Changing a minibinder against a Bacillota 8-oxo-dGTP diphosphatase

The target is 8-oxo-dGTP diphosphatase from Bacillota, possibly a single domain of it: MNAAERTVAAVKGVIVNEGKILMVQRSAQDETGAGSWECPGGKIDFGEELEAALVREIREETGITVQVENILYASSFQTDPSRQVVLLTYLCRTQEQDVTLSPEHAHYLWASKEQAKRKMPAAILEDFEKHGVFELREWENE

The site is a positively charged helical stretch with neighboring loops, and facing it is an 87-residue helical minibinder that starts as: SESIEEKLRRIAEEGSDNQFYQAMDAQYYALIGEPGFDAAKFESLFNRLDKLLDAGDESLEEEIQALKTELVQIVIDALKAKAAAQQ

Predicted starting complex, target first:
Amino acid sequence: MNAAERTVAAVKGVIVNEGKILMVQRSAQDETGAGSWECPGGKIDFGEELEAALVREIREETGITVQVENILYASSFQTDPSRQVVLLTYLCRTQEQDVTLSPEHAHYLWASKEQAKRKMPAAILEDFEKHGVFELREWENE
Amino acid sequence: SESIEEKLRRIAEEGSDNQFYQAMDAQYYALIGEPGFDAAKFESLFNRLDKLLDAGDESLEEEIQALKTELVQIVIDALKAKAAAQQ
């Protein structure tokens, strides 16, 4: 084994408010995925519970506090030949719409369903379609 | 095989909005900082496209298509300028 093979866990939130979801755009200086639109979230810390990690990551990245409702789906992918990410994607709610981004993200959008479909990376679009994320009742509010 | 130019034009004419956005994002971040890439014009036209698509108005389709064609042309011109500078 030439490089240490690693599996890391990450959590992401589909954060709903008034029929929209919060999307954030990676900074142009990001060496991986510059300019990509994504749901907020990040890697868990050792010993951290999944939902607590998600609330922490969302707060750090966006300045908002969310209530974690339930898991929507799990997925996995490799970022390189020696690194695998296991991703847990959760439904989250919030009453806070005023976002303050941390430096790793350049822009944010409270995206309609159609905006989300247009802007998200193809792999994420495929996962949302496969797992019924666009069919959630939460898109129908407002 | 299909050239990058042929692929970008096909995506603009026949691709989904997602396919077009992903292609333009990839090219933008690959070309930002290159002397032959008119980033300000690209950004202006892309913002215009985004607003037209947000409107969801079928009567805007000709303007939407024209913007997609113009965005692709900016990218193609920059790619050709970059290739020429490396000769």

All structures here are predicted, and every verdict on binding is computed from them rather than measured. Changes are always in the binder, and the residues they touch are the target's. Each round builds on the running best, initially the starting design, and is compared with it.

Q: Round 1 changes tyrosine 21 to phenylalanine, tyrosine 29 to histidine and aspartate 50 to glutamine. On helix 2, Tyr21 hydrogen-bonds to Arg118 and lies against it and Lys119, while Tyr29 rests on Ala28, Ala34 and Gly35. Asp50, on helix 3, forms salt bridges with Arg118 and Lys119. Is predicted binding weaker or stronger?

A: Much weaker, with no reliable placement on the target. A hydroxyl, some ring surface and a negative charge disappear together, so no single loss can be blamed.

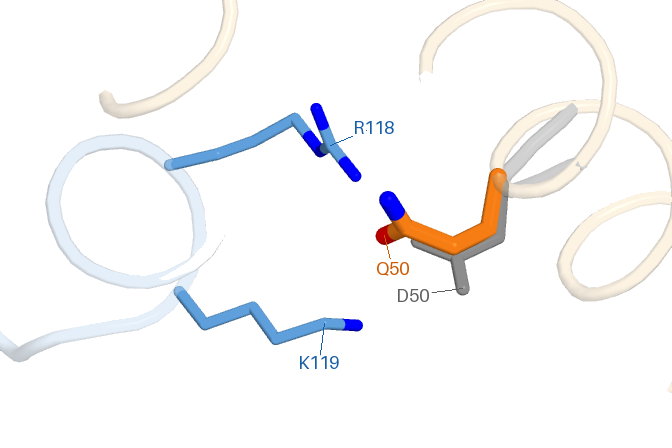
Aspartate 50 to glutamine, overlaid near target Arg118 and Lys119, with the old side chain gray, the new one orange and target residues blue. Throughout, dashed lines are the polar contacts of just the one model drawn; only those that persist from model to model count as bonds in the text.

Q: Round 2 makes tyrosine 21 to phenylalanine, aspartate 50 to isoleucine and leucine 53 to tyrosine. All the old side chains touch Arg118, Leu53 by packing from helix 3. What happens to predicted binding?

A: It falls sharply, and no convincing complex forms. The changes may deprive the arginine of polar partners while crowding it with a ring.

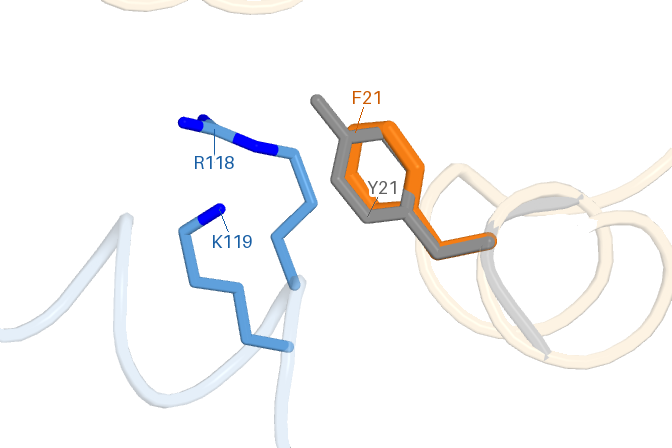
Tyrosine 21 to phenylalanine, overlaid near target Arg118 and Lys119.

Q: Round 3 tries tyrosine 21 to glutamate, tyrosine 29 to histidine and aspartate 50 to tryptophan, altering the same contacts as round 1. Is that a predicted gain, a loss or neutral?

A: A large loss, with the binder's position uncertain. Glutamate could in principle pair with the basic site, but apparently cannot make up for removing both tyrosines and the aspartate.

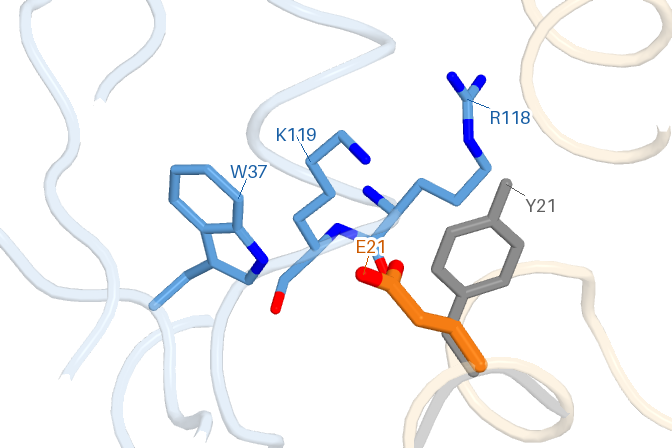
Tyrosine 21 to glutamate, overlaid near target Trp37, Arg118 and Lys119.

Q: Round 4 changes threonine 69 to aspartate on helix 4, where it has no lasting target contact. Does this hurt predicted binding?

A: No, it is essentially neutral, and the running best stays. Asp69 is also out of contact, which probably explains the indifference, although binder Tyr29 slips off Ala28.

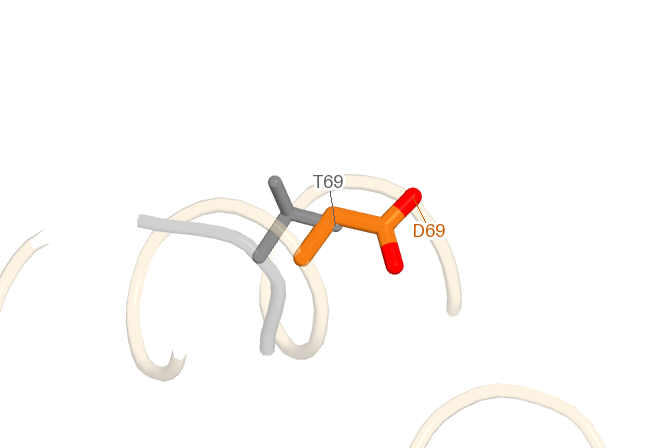
Threonine 69 to aspartate, with no target residue near enough to show.

Q: Round 5 combines isoleucine 4 to glutamate, asparagine 18 to aspartate and tyrosine 21 to phenylalanine. Ile4, on helix 1, is outside the interface, and Tyr21 lies on Arg118 and Lys119. Asn18, on helix 2, hydrogen-bonds to the backbone of Lys117, Arg118 and Met120 and touches Leu125. Does predicted binding improve?

A: No, it gets far worse, with no dependable pose. Asparagine can donate hydrogen bonds to backbone carbonyls and aspartate cannot, a plausible cause though not an isolated one.

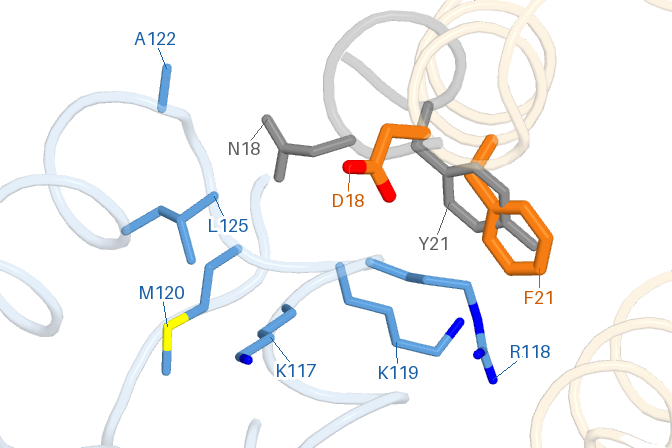
Asparagine 18 to aspartate and tyrosine 21 to phenylalanine, with target Lys117 through Met120, Ala122 and Leu125.

Q: Round 6 makes arginine 9 to lysine, aspartate 17 to asparagine and asparagine 18 to aspartate. Arg9, on helix 1, has no steady contact; Asp17, on helix 2, leans on Arg118; Asn18 holds the target backbone. Weaker or stronger, as predicted?

A: Much weaker, without a credible complex. The charge moves just one position, but the amide that suits the backbone leaves position 18, which may matter more.

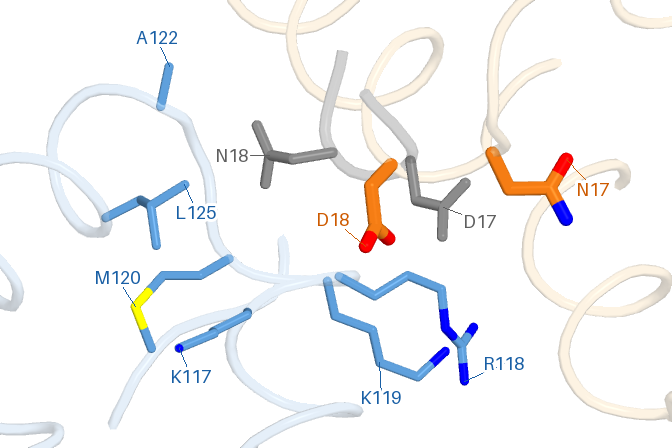
Aspartate 17 to asparagine and asparagine 18 to aspartate, with target Lys117 through Met120, Ala122 and Leu125.

Q: Round 7 brings asparagine 18 to serine, aspartate 25 to glutamine and aspartate 54 to tyrosine. Asn18 bonds to the backbone, and Asp25, on helix 2, grazes Gly35. Asp54, on helix 3, touches and hydrogen-bonds to Gln115 and forms a salt bridge with Arg118. What happens to predicted binding?

A: It drops steeply, and placement becomes unreliable. Serine may be too short for asparagine's job, and tyrosine cannot form a salt bridge.

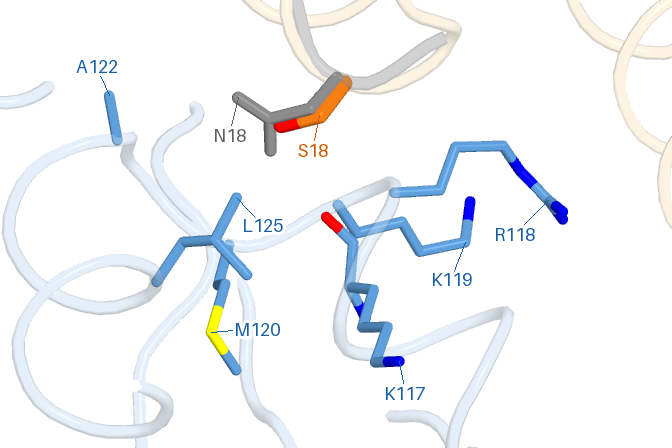
Asparagine 18 to serine, overlaid near target Lys117 through Met120, Ala122 and Leu125.

Q: Round 8 changes only aspartate 17 to asparagine, where the binder leans on Arg118. Predicted gain, loss or neutral?

A: A loss. Asn17 still touches Arg118, but binder Tyr21 loses its hydrogen bond to that arginine. The amide perhaps gives up charge attraction without adding nonpolar surface in return.

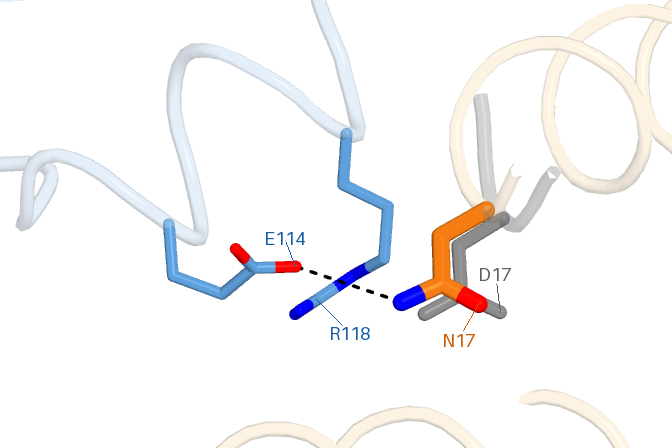
Aspartate 17 to asparagine, with target Glu114 and Arg118.

Q: Round 9 makes tyrosine 21 to phenylalanine, tyrosine 29 to histidine and aspartate 54 to glutamate. These positions meet Arg118 and Lys119, the loop alanines and Gly35, and Gln115 and Arg118, respectively. Does predicted binding suffer?

A: Yes, badly, and no trustworthy pose emerges. Each swap is conservative, yet together they suggest that reach and hydrogen-bond geometry matter alongside chemical class.

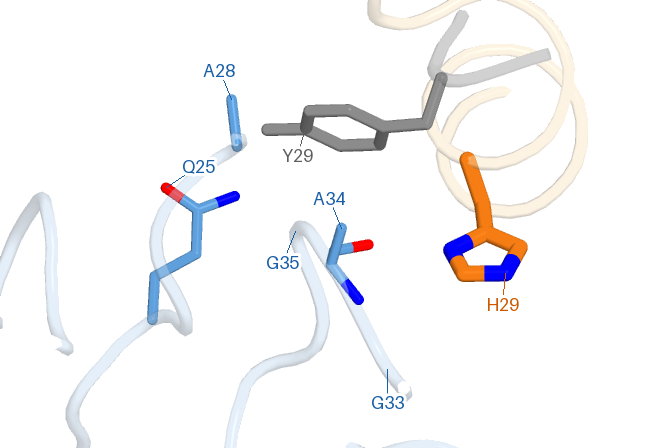
Tyrosine 29 to histidine, with target Gln25, Ala28, Gly33, Ala34 and Gly35.

Q: Round 10 tries tyrosine 29 to phenylalanine, leucine 53 to isoleucine and aspartate 54 to asparagine. Tyr29 covers the alanines and Gly35, Leu53 touches Arg118, and Asp54 pairs with Arg118 and Gln115. Is binding predicted to improve?

A: No, it is far worse, with no secure placement. Neutralizing Asp54 is a reasonable suspect, but the other changes could contribute.

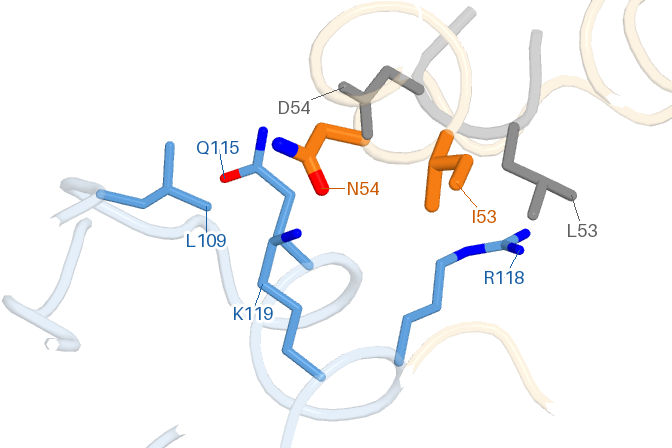
Leucine 53 to isoleucine and aspartate 54 to asparagine, with target Leu109, Gln115, Arg118 and Lys119.

Q: Round 11 changes tyrosine 21 to valine alone, replacing the ring that lies on Arg118 and Lys119 and hydrogen-bonds to Arg118. Weaker or stronger in the prediction?

A: Weaker. Val21 touches both residues but cannot make the hydrogen bond. Binder Asp50 loses its Lys119 salt bridge and gains hydrogen bonds to Gln115 and Arg118, Asp54 loses its hydrogen bond to Gln115, and Tyr29 trades Ala34 for Gln25. The smaller side chain seems to let the interface shift.

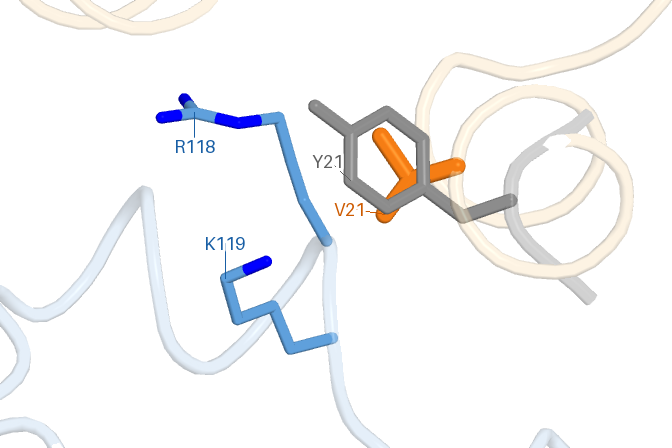
Tyrosine 21 to valine, with target Arg118 and Lys119.

Q: Round 12 changes tyrosine 21 to glutamine, at the same contact with Arg118 and Lys119. What happens to predicted binding?

A: It decreases greatly, leaving no believable complex. Glutamine can hydrogen-bond yet fares worse than valine, suggesting that nonpolar packing against these long side chains is important.

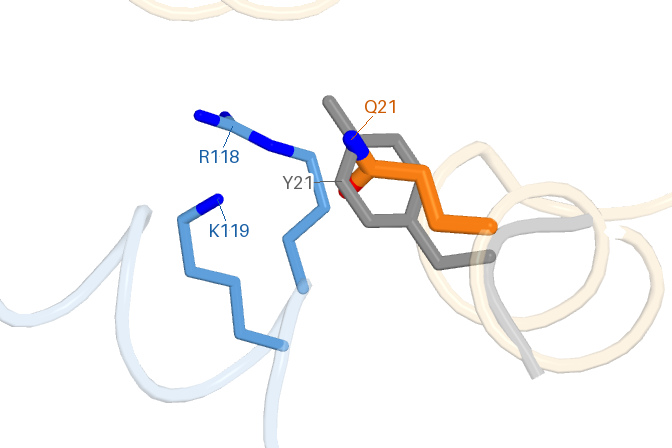
Tyrosine 21 to glutamine, overlaid near target Arg118 and Lys119.

Q: Round 13 makes serine 1 to glycine, aspartate 25 to isoleucine and glycine 33 to asparagine. The binder's Ser1 and Gly33 sit in loops without steady contacts, and Asp25 only brushes Gly35. Predicted gain, loss or neutral?

A: A gain, and all three changes enter the running best. Ile25 settles against Gly35, while the others stay out of contact. A nonpolar side chain plausibly covers the glycine better than a carboxylate, though that change is not tested alone.

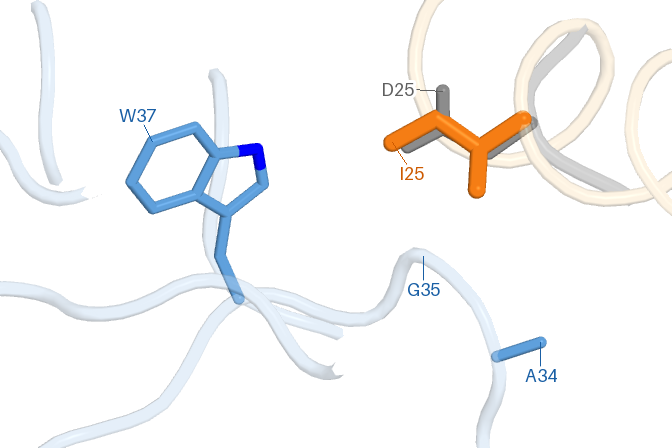
Aspartate 25 to isoleucine, with target Ala34, Gly35 and Trp37.

Q: Round 14 combines glutamine 19 to glutamate, isoleucine 25 to proline and glutamate 61 to lysine. Ile25 rests on Gly35; Gln19, on helix 2, and Glu61, on helix 4, lack steady contacts. Does predicted binding suffer?

A: Yes. Pro25 still meets Gly35 and the others remain out of contact, so the contacts offer no explanation. Proline may strain helix 2.

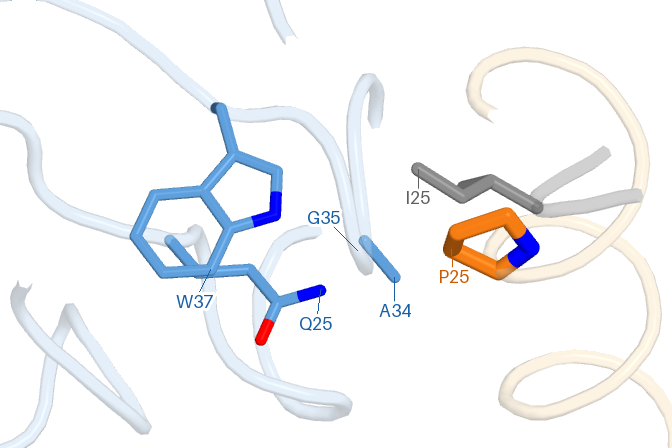
Isoleucine 25 to proline, with target Gln25, Ala34, Gly35 and Trp37.

Q: Round 15 changes glutamine 22 to asparagine. From helix 2, Gln22 hydrogen-bonds to the backbone of Lys119 and Met120. Does predicted binding improve?

A: No, it becomes far worse, and the pose is uncertain. The same amide on a shorter arm probably struggles to reach both backbone partners.

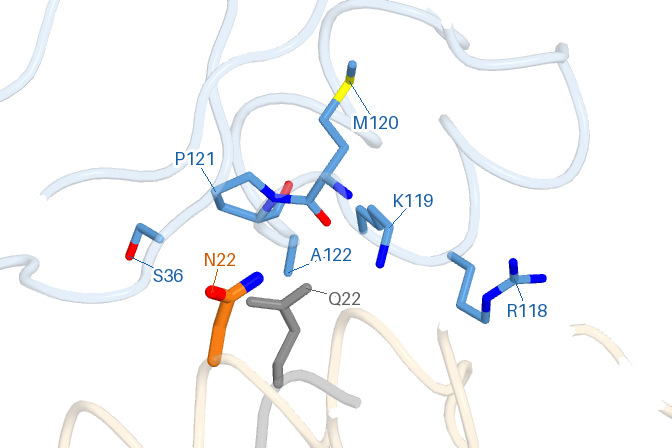
Glutamine 22 to asparagine, with target Ser36 and Arg118 through Ala122.

Q: Round 16 makes serine 44 to threonine, leucine 53 to methionine and valine 75 to isoleucine. Leu53 touches Arg118; Ser44, on helix 3, and Val75, on helix 4, have no steady contacts. Is predicted binding weaker or stronger?

A: Stronger, and all three are carried forward. Met53 keeps the Arg118 contact, the others make none, and binder Tyr21 gains a hydrogen bond to Trp37. Flexible methionine may fit the arginine better, but the credit belongs to the set.

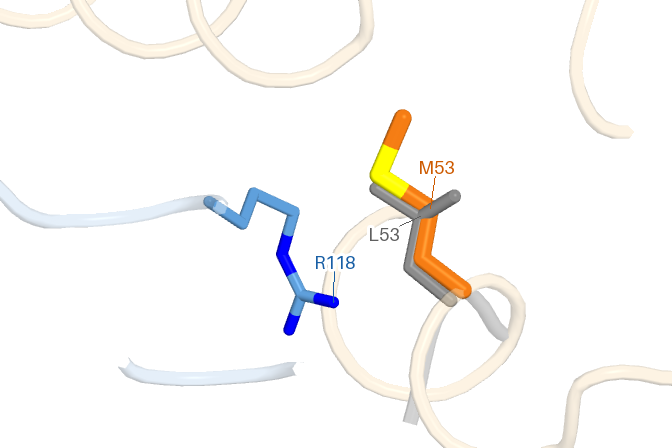
Leucine 53 to methionine, with target Arg118.

Q: Round 17 tries tyrosine 21 to leucine, methionine 53 to leucine and aspartate 54 to proline. Tyr21 now hydrogen-bonds to Trp37 and Lys119 and lies against them and Arg118. Met53 touches Arg118, and Asp54 pairs with Arg118 and Gln115. What happens to predicted binding?

A: It falls a long way. The binder adopts another pose, in which none of these positions holds a target contact. Losing the ring and the charge, with proline inside helix 3, probably dismantles the grip on Arg118.

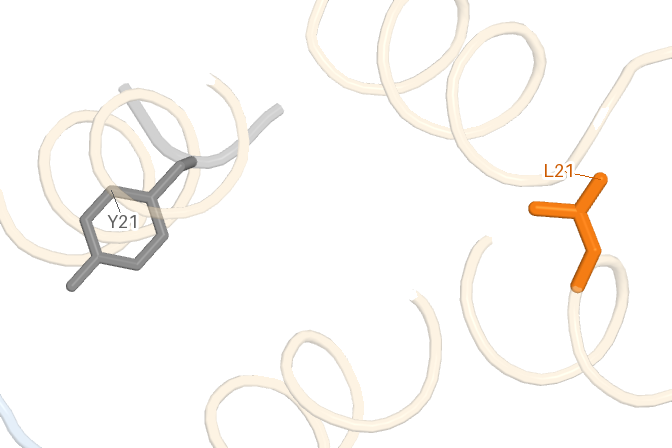
Tyrosine 21 to leucine in superposed binders, with no target residue near enough to show.

Q: Round 18 changes aspartate 17 to isoleucine, on the helix 2 surface that leans on Arg118. Predicted gain, loss or neutral?

A: A gain, and this becomes the running best. Ile17 lies against Arg118, and binder Tyr21 moves its hydrogen bonding from Trp37 and Lys119 back to that arginine. Isoleucine and asparagine both remove the charge, but only isoleucine adds nonpolar surface, which likely suits the arginine's hydrocarbon stem.

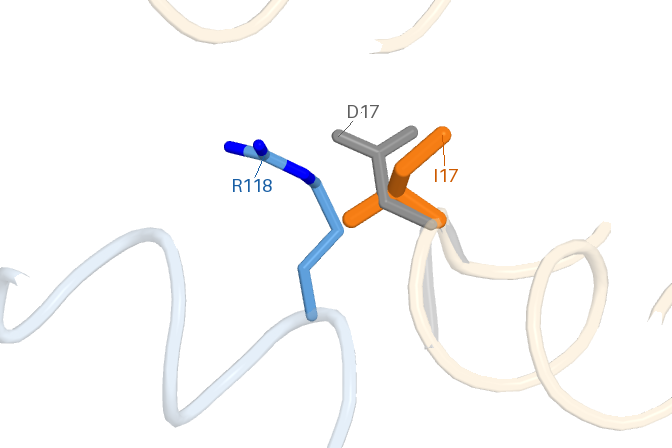
Aspartate 17 to isoleucine, with target Arg118.

Q: Round 19 makes lysine 7 to tyrosine, glutamine 22 to asparagine and methionine 53 to leucine. Lys7, on helix 1, is outside the interface, Gln22 bonds to the Lys119 and Met120 backbone, and Met53 touches Arg118. Does this hurt predicted binding?

A: Yes, so the running best stays. Asn22 reaches Met120 but not Lys119, Leu53 still touches Arg118, and Tyr7 makes no steady contact. Binder Tyr21 switches its hydrogen bond from Arg118 to Lys119. Shorter reach at position 22 again fits, though it is not isolated here.

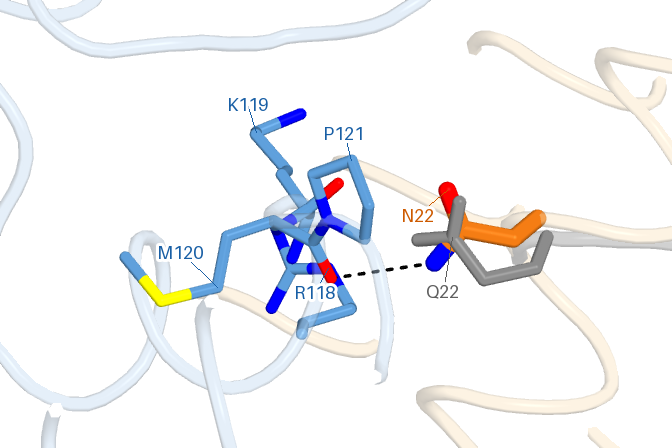
Glutamine 22 to asparagine, with target Arg118 through Pro121.

The best design overall comes from round 18 and carries Gly1, Ile17, Ile25, Asn33, Thr44, Met53 and Ile75. It has a confidently modelled interface and is predicted to bind far better than the start: GESIEEKLRRIAEEGSINQFYQAMIAQYYALINEPGFDAAKFETLFNRLDKLMDAGDESLEEEIQALKTELVQIIIDALKAKAAAQQ

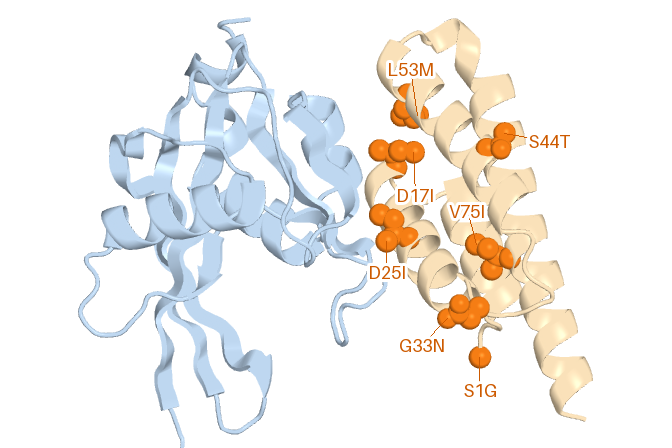
The final complex, with the target pale blue, the binder pale orange and side chains that differ from the start as orange spheres.

The predictions favor a binder that surrounds the target's Arg118, with nonpolar Ile17 and Met53 against it, Tyr21 supplying a ring and a hydrogen bond, and acidic Asp50 and Asp54 pairing with its charge. Those aspartates also engage Lys119 and Gln115, respectively. The target backbone from Lys117 to Met120 calls for amides of suitable length, Asn18 and Gln22, while the patch around target Gly35 suits the binder's Ile25 and Tyr29.

The predictions argue against replacing Tyr21, shortening Gln22 or putting asparagine at position 17. With less certainty, because these changes only come in groups, they also discourage altering Asn18, Tyr29, Asp50 or Asp54 and placing proline in the contact helices.